# Nanobody mutations against a GAF and HTH_10 associated domain-containing protein

The target is a GAF and HTH_10 associated domain-containing protein.

Target sequence: MAIIAEISIEADEFLLGQIIAEYPGLSVEIERVVPAAKRVMPYIWGYGTDLKSFEAAMDESPNVKSIAVLDEYEDRALYKIEWEDPAEQLITGIARTDATILEAHSDDEWLFRIRFEEHAGLAQFNQYCAENDIAYRLNRVSSLADLGADGDDYELTDAQYEALSLAVERGYFKVPREVEYEELADELGVSVQAFSERVRRGADKVLESVFLRPGSRNA

Starting nanobody, numbered sequentially along the chain: EVQLVESGGGLVQPGGSLTLSCAASGFTVSDDYMAWYRQAPGKKRELVAGINNEGDTFYMDSVKGRFTISRDNAKNSVYLQMNSLRAEDTAVYYCAAIVNEGRRAPFYWGQGTLVTVSS

Computed backbone of the complex, before any changes:
């Protein structure tokens, strides 16, 4: 069973967080973490206007073995960081507890979304954090498998889901149409205008998710 | 003081049913993540079922449709209804909670209750 834990960690709990906190115009997103022997090498995106100062500070840090600029743009860069052993315990703990970082970014607090593949993974991560004095708050636990089954990805209201499901079930969207809006509206006990608005707003959310999401084919 | 006390384990025949109970004190079960774990002899402890603070439930694949996790906020308790039990369900079952306490989220365990499925 794969589960997703959403956690919040203050910047002062881990080395990368401490370093990034010194650059308030800098935002960071972790792309991936690659293990190399007994070290971990996070690949991170840095965003902002003070990237060169950050790069120089990392180069001078006694905890950083190296920083490589892999891609560079006007307002962002992709870095590969190699830490001195054993400088960065949080990222190491995530990588070594058979967990995958799905999302990690800096804000007032750092937000991590971590997928655990092993059944005991969250408990193992929690124990690792306790043993290494890493404080975090658990915001949510969810199942990756359950997110696609009930339509939550489309952010439909209950009313929109109900109306759209009924329209689909009764063949409103078929050619030729197998039902009219008046019949569906009557079945739900609402006006035709209310029913039509529910269906249109629900369909808009579903179609936006399919065609207009970042990284979609038509985005 | 956070405490989790399991009960309801025992010997049952294959195809039988048991209900495990976990009475919690020192926190409110509806505010935090609650779970049942199990550990068979010679195996690692594994997550069986969980329930989050929103009431969403999660199950390992081999127990879906047979086991049901639930909670009773008035009794501050969590339950695991186990139906259609199989020999491979034999294990010590642990109630667990992750409780937010300031900047930390400690993991609490009960002492465990043994379930034996045997003819």
């Amino acid at each position: 069973m794969a589960i997703i834990a959403e956690i919040s960690i203050e910047a002062d709990e881990f080395l990368l967080g401490q370093i990034i906190a010194e650059y308030p115009g800098l935002s960071v997103e972790i792309e991936r973490v690659v293990p190399a022997a007994k070290r971990v090498m996070p690949y991170i995106w840095g965003y902002g206007t003070d990237l060169k100062s950050f790069e120089a500070a990392m180069d001078e840090s006694p905890n950083v073995k190296s920083i490589a600029v892999l891609d560079e743009y006007e307002d962002r860069a992709l870095y590969k960081i190699e830490w001195e052993d054993p400088a960065e315990q949080l990222i190491t703990g995530i990588a070594r507890t058979d967990a995958t970082i799905l999302e990690a970014h800096s804000d007032d607090e750092w937000l991590f979304r971590i997928r655990f593949e092993e059944h005991a993974g969250l408990a193992q991560f929690n124990q690792y954090c306790a043993e290494n004095d890493i404080a975090y708050r658990l915001n949510r636990v969810s199942s990756l498998a359950d997110l696609g089954a009930d339509g939550d990805d489309y952010e439909l209201t209950d009313a929109q889901y109900e109306a759209l499901s009924l329209a689909v079930e009764r063949g409103y969207f078929k050619v030729p149409r197998e039902v009219e809006y008046e019949e569906l509206a009557d079945e739900l006990g609402v006006s035709v205008q209310a029913f039509s608005e529910r269906v249109r707003r629900g369909a808009d959310k579903v179609l936006e998710s399919v065609f207009l999401r970042p990284g979609s084919r038509n985005a | 003081e956070v405490q989790l006390v399991e009960s309801g384990g025992g010997l049952v025949q294959p195809g039988g049913s048991l209900t495990l109970s976990c009475a919690a004190s020192g926190f409110t079960v509806s505010d935090d993540y609650m779970a049942w774990y199990r550990q068979a002899p010679g195996k690692k402890r594994e997550l069986v079922a969980g329930i989050n603070n929103e009431g969403d439930t999660f199950y390992m694949d081999s127990v879906k449709g047979r086991f049901t996790i639930s909670r009773d906020n008035a009794k501050n308790s969590v339950y695991l209804q186990m139906n259609s039990l199989r020999a491979e369900d034999t294990a010590v079952y642990y109630c667990a909670a992750i409780v937010n306490e300031g900047r930390r989220a400690p993991f609490y365990w009960g002492q465990g209750t043994l379930v034996t499925v045997s003819s």

All structures and binding effects described here are computational predictions, not measurements.

## Y33→L/F107→N

In the starting nanobody, Y33 of CDR1 rests on target V141, and F107 of CDR3 lies against target A123 and N126. According to the structural model, Y33→L/F107→N sharply decreases binding, so the starting design remains the baseline. The mutant has no reliable binding pose. Removing both aromatic rings probably costs nonpolar packing, though neither mutation can be blamed alone.

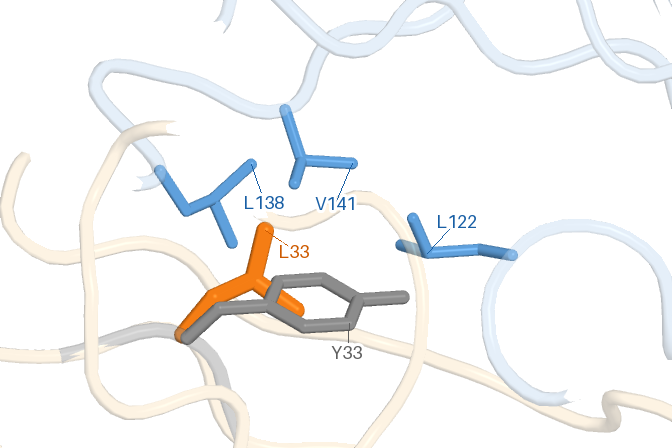
Y33→L is overlaid on the starting pose, with the old side chain gray, the new one orange, and target L122, L138 and V141 blue. Here and below, any dashes link polar atoms that lie close in one sampled model; the description keeps to bonds found in a majority of the models.

## F107→L

This mutant replaces only F107, the ring against target A123 and N126, with leucine. Our model estimates that F107→L boosts binding, and it becomes the baseline. L107 keeps the packing with target A123 but gives up that with N126. A smaller nonpolar side chain may sit more comfortably on this helix, although the contacts alone do not explain the gain.

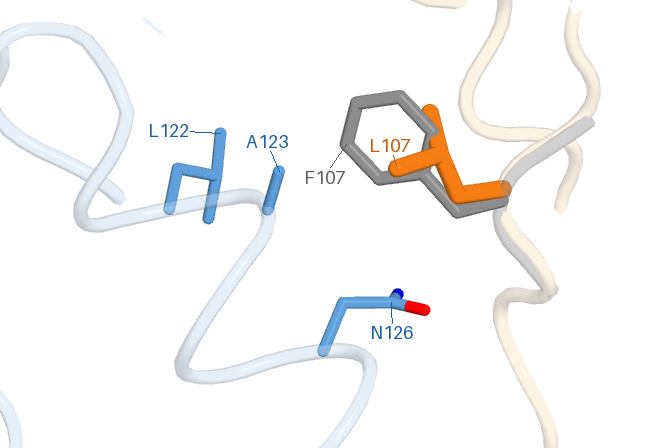
F107→L is shown beside target L122, A123 and N126.

## N53→Q/I98→F

N53 in CDR2 only grazes target N139, while I98 in CDR3 sits against target L122 and L138. Our calculations indicate that N53→Q/I98→F favors complex formation, and both mutations are carried forward. The longer Q53 hydrogen-bonds to the backbone of target N139. F98 keeps both leucine contacts and extends to target A123 and N126. Extra reach at either position could account for the improvement.

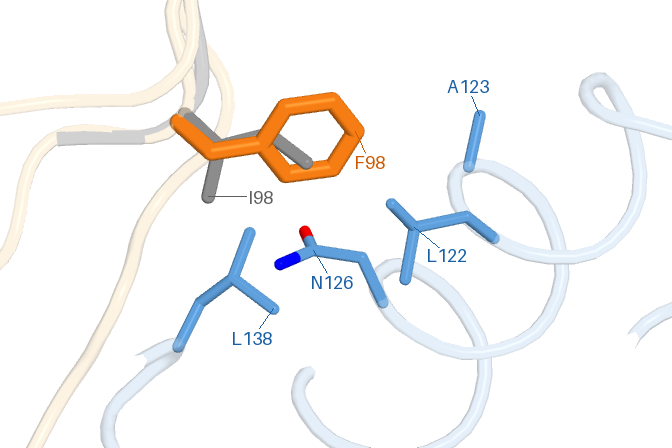
I98→F is shown among target L122, A123, N126 and L138.

## T57→R/R103→M/L107→Q

T57 in CDR2 has no steady partner, and L107 touches target A123. R103 in CDR3 lies against target E10, forms salt bridges with D12 and E13, and pairs its backbone with that of Y136. It would seem that T57→R/R103→M/L107→Q leaves predicted affinity far lower, and the baseline stands. No dependable pose emerges. Likely causes are the loss of positive charge beside an acidic patch and a polar amide facing alanine, but their effects cannot be separated.

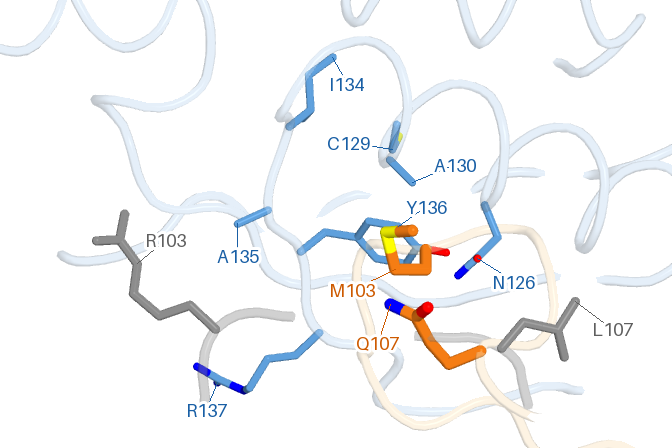
R103→M and L107→Q are overlaid on the baseline pose near target N126, A135, Y136 and R137.

## N100→I/R103→N

N100 in CDR3 leans on target R137 and hydrogen-bonds to the backbone of L138, while the binder's R103 engages the acidic patch. According to the structural model, N100→I/R103→N greatly decreases binding, so neither mutation is kept. The mutant cannot be placed with confidence. Isoleucine has no side-chain hydrogen-bonding group and asparagine has no charge, so the loop plausibly loses polar anchoring at both positions.

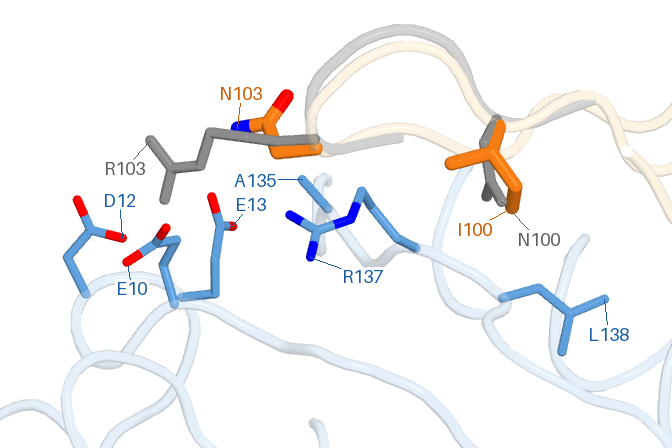
N100→I and R103→N are overlaid on the baseline pose near target E10, D12, E13, R137 and L138.

## F58→L

F58 in CDR2 covers target V141, S142 and S143, a stretch of strand. Our model estimates that F58→L severely diminishes binding, and the baseline is unchanged. There is no trustworthy pose from which to read new contacts. In this sequence context, the broad ring may supply packing that the rest of the interface cannot spare.

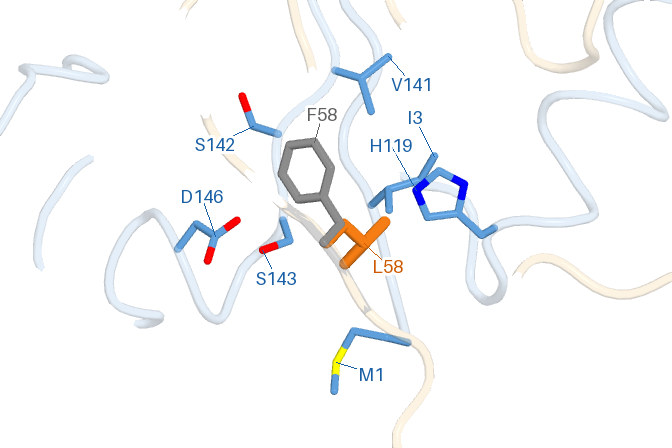
F58→L is overlaid on the baseline pose near target M1, I3, H119, V141, S142 and S143.

## Y59→F/L107→Q

Y59 in CDR2 just brushes target M1, and L107 rests on target A123. Our calculations indicate that Y59→F/L107→Q strongly disfavors complex formation, and the mutant is dropped. It also lacks a convincing pose. Both mutants carrying Q107 fare badly, which suggests that a polar side chain suits this spot poorly, though the missing hydroxyl of Y59 could also matter.

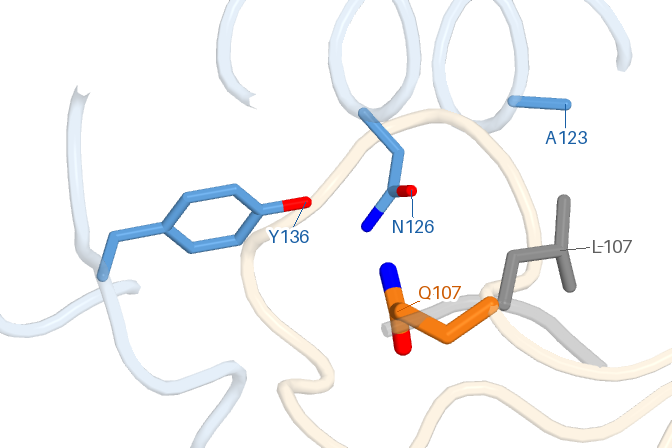
L107→Q is overlaid on the baseline pose beside target A123, N126 and Y136.

## E54→D

In the baseline, E54 of CDR2 makes only marginal contact with target R140. It would seem that E54→D leaves predicted affinity about where it was, so E54 stays. D54 forms salt bridges with target R140 and R201. These bring no clear benefit, perhaps because pairing charges costs about as much in lost hydration as it returns.

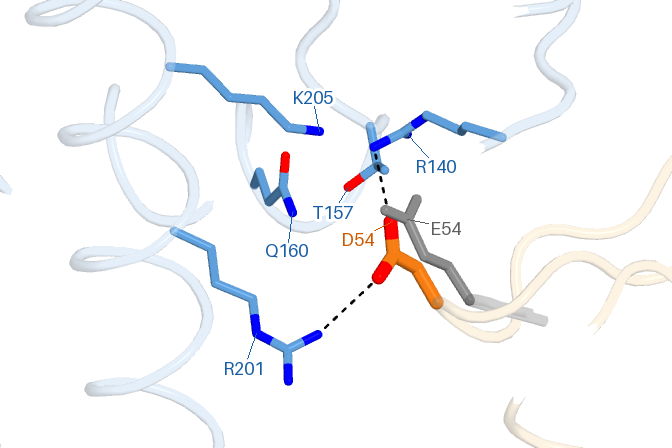
E54→D is shown with target R140, T157, Q160, R201 and K205.

## F98→I/R103→T

F98 spans target L122, A123, N126 and L138, and R103 reaches target E10, D12 and E13. According to the structural model, F98→I/R103→T decreases binding, and the baseline holds. I98 touches only the target's leucines. T103 keeps the backbone bond to target Y136 but loses the acidic patch, and the binder's Y33 also loses its hydrogen bond and packing with target H119. The missing salt bridges are a likely cause, although reduced packing may contribute.

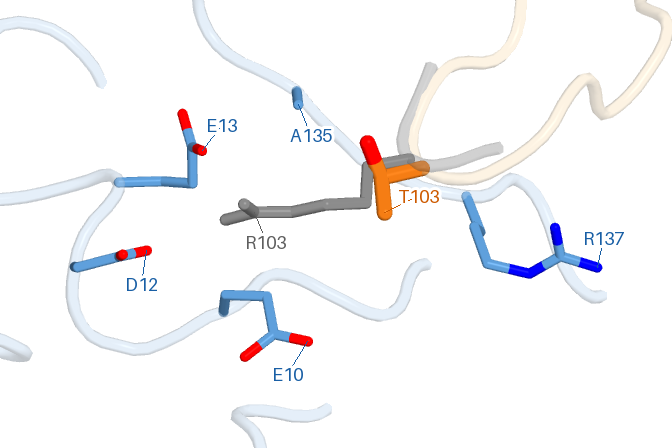
R103→T is shown near target E10, D12, E13, A135 and R137.

## N52→S

N52 in CDR2 hydrogen-bonds to the backbone of target V141. Our model estimates that N52→S diminishes binding, so N52 is retained. S52 hardly reaches target V141, probably because serine is too short to make the same bond. A new hydrogen bond from the binder's Q53 to the backbone of target L138 does not appear to make up the loss.

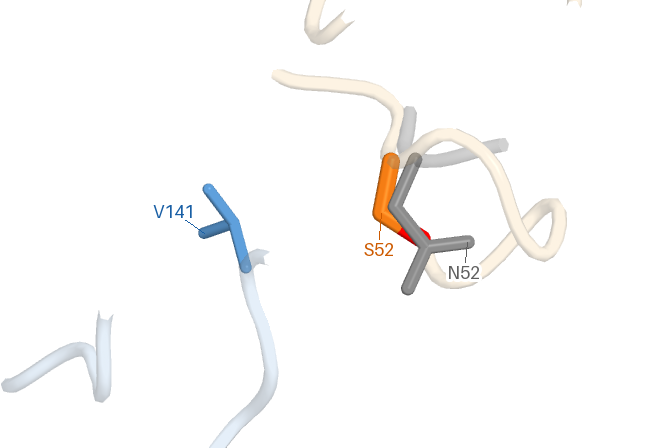
N52→S is shown next to target V141.

## D32→N/D56→E/F98→I

D32 in CDR1 has no lasting target contact, D56 in CDR2 skims target D146, and F98 covers the patch around target L122. Our calculations indicate that D32→N/D56→E/F98→I is roughly neutral toward complex formation, and none of the mutations is adopted.

N32 still has no partner. E56 hydrogen-bonds to the backbone of target S143 but approaches the like charge of D146. I98 gives up target A123 and N126, and the binder's L107 also loses A123. Meanwhile, N52 gains packing with target V141, and F58 with target I3 and H119. Gains and losses may cancel, or phenylalanine may offer little over isoleucine at position 98.

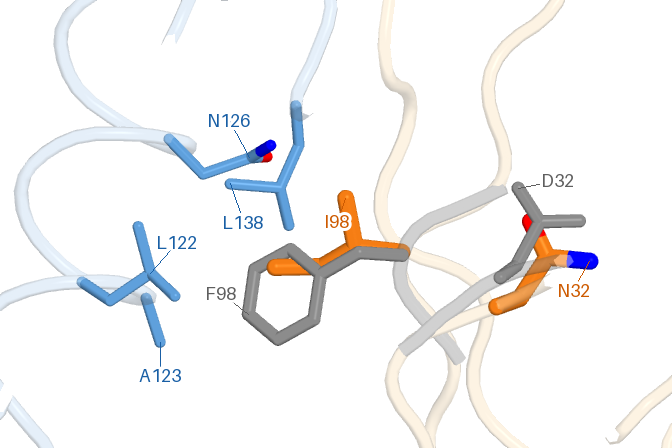
F98→I and D32→N are shown with target L122, A123, N126 and L138.

## D56→E

Here the only change lengthens D56, which lightly touches target D146. It would seem that D56→E leaves modelled affinity essentially where it was, and the baseline stays. E56 hydrogen-bonds to target S143, but its charge lies near D146, and the binder's L107 again comes away from target A123. Repulsion and lost packing may offset the new bond.

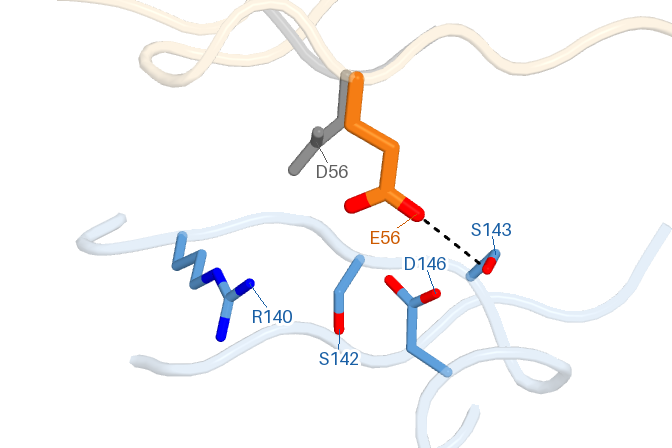
D56→E is shown near target R140, S142, S143 and D146.

## D56→E/F58→L/F98→W

D56 sits at the edge of target D146, F58 lies along target V141 to S143, and F98 contacts target L122, A123, N126 and L138. According to the structural model, D56→E/F58→L/F98→W increases binding, and this mutant becomes the baseline.

W98 keeps the partners of F98 and adds target H119. E56 now forms a salt bridge with target R140, and L58 settles against target M1 and S143. Elsewhere, framework Y37 gains packing with target H119, and Q53 bonds to the backbone of target L138. Since D56→E alone is predicted to be neutral and F58→L alone very damaging, the larger indole plausibly supplies enough packing to make the ring at position 58 dispensable. The mutations may also depend on one another.

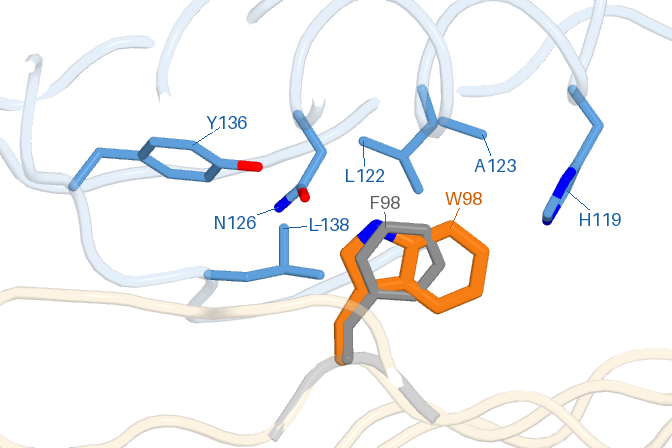
F98→W is shown among target H119, L122, A123, N126, Y136 and L138.

## P106→L

P106 in CDR3 makes glancing contact with target N126. Our model estimates that P106→L does not appreciably change binding, so proline stays. L106 is just as peripheral, although the binder's A105 gains packing with target Y136. The side chain at position 106 probably contributes little to the interface.

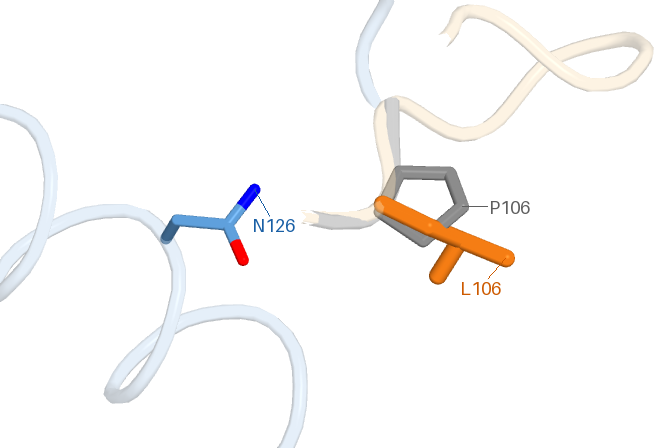
P106→L is shown beside target N126.

## W98→F

W98 touches target H119, L122, A123, N126 and L138, and this mutant restores phenylalanine while keeping the binder's E56 and L58. Our calculations indicate that W98→F strongly disfavors complex formation, so W98 is kept. No credible pose is found. This single change isolates the predicted importance of tryptophan in this background, perhaps because its broader surface is needed once position 58 has lost its ring.

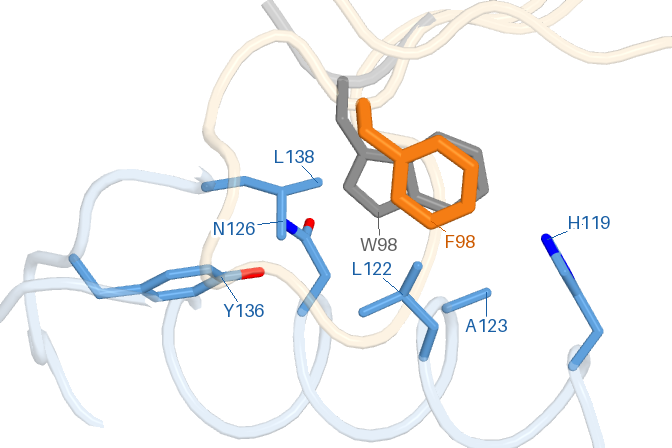
W98→F is overlaid on the baseline pose among target H119, L122, A123, N126, Y136 and L138.

## The final design and what the predictions favor

The best design carries N53→Q/D56→E/F58→L/I98→W/F107→L. It is predicted to bind far better than the starting nanobody, with moderate confidence in the modelled interface.

Final sequence: EVQLVESGGGLVQPGGSLTLSCAASGFTVSDDYMAWYRQAPGKKRELVAGINQEGETLYMDSVKGRFTISRDNAKNSVYLQMNSLRAEDTAVYYCAAWVNEGRRAPLYWGQGTLVTVSS

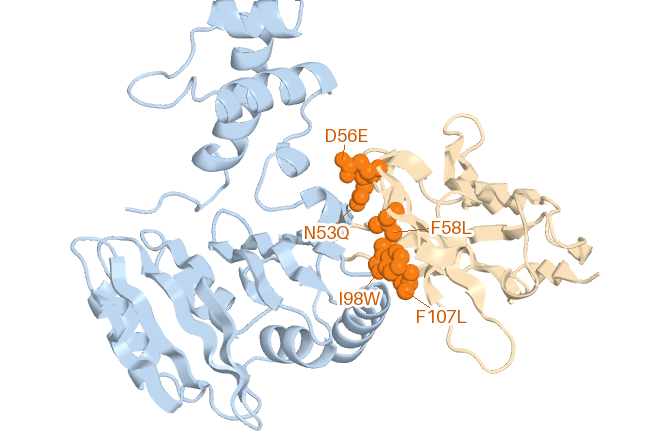
The final complex is shown with the target pale blue, the binder pale orange, and side chains that differ from the start as orange spheres.

The predictions favor broad nonpolar coverage of the target helix from H119 to N126 and of nearby L138. Tryptophan at binder position 98 is central, with Y33, Y37 and L47 gathered around target H119. At position 107, leucine is preferred to phenylalanine.

Along the target strand from R137 to S143, the models favor amides that reach the backbone. N52 has the most direct support, while Q53 and N100 make similar bonds but are tested only in combinations. Complementary charges flank this region: binder E54 and E56 pair with target R140, R103 with target D12 and E13, and R104 with target D133.

The predictions argue against shortening N52 to serine and against pairing L58 with F98. They also caution against an uncharged residue at position 103 or a polar one at 107, although those changes always come with others. Little gain is expected from E54→D, D56→E or P106→L alone.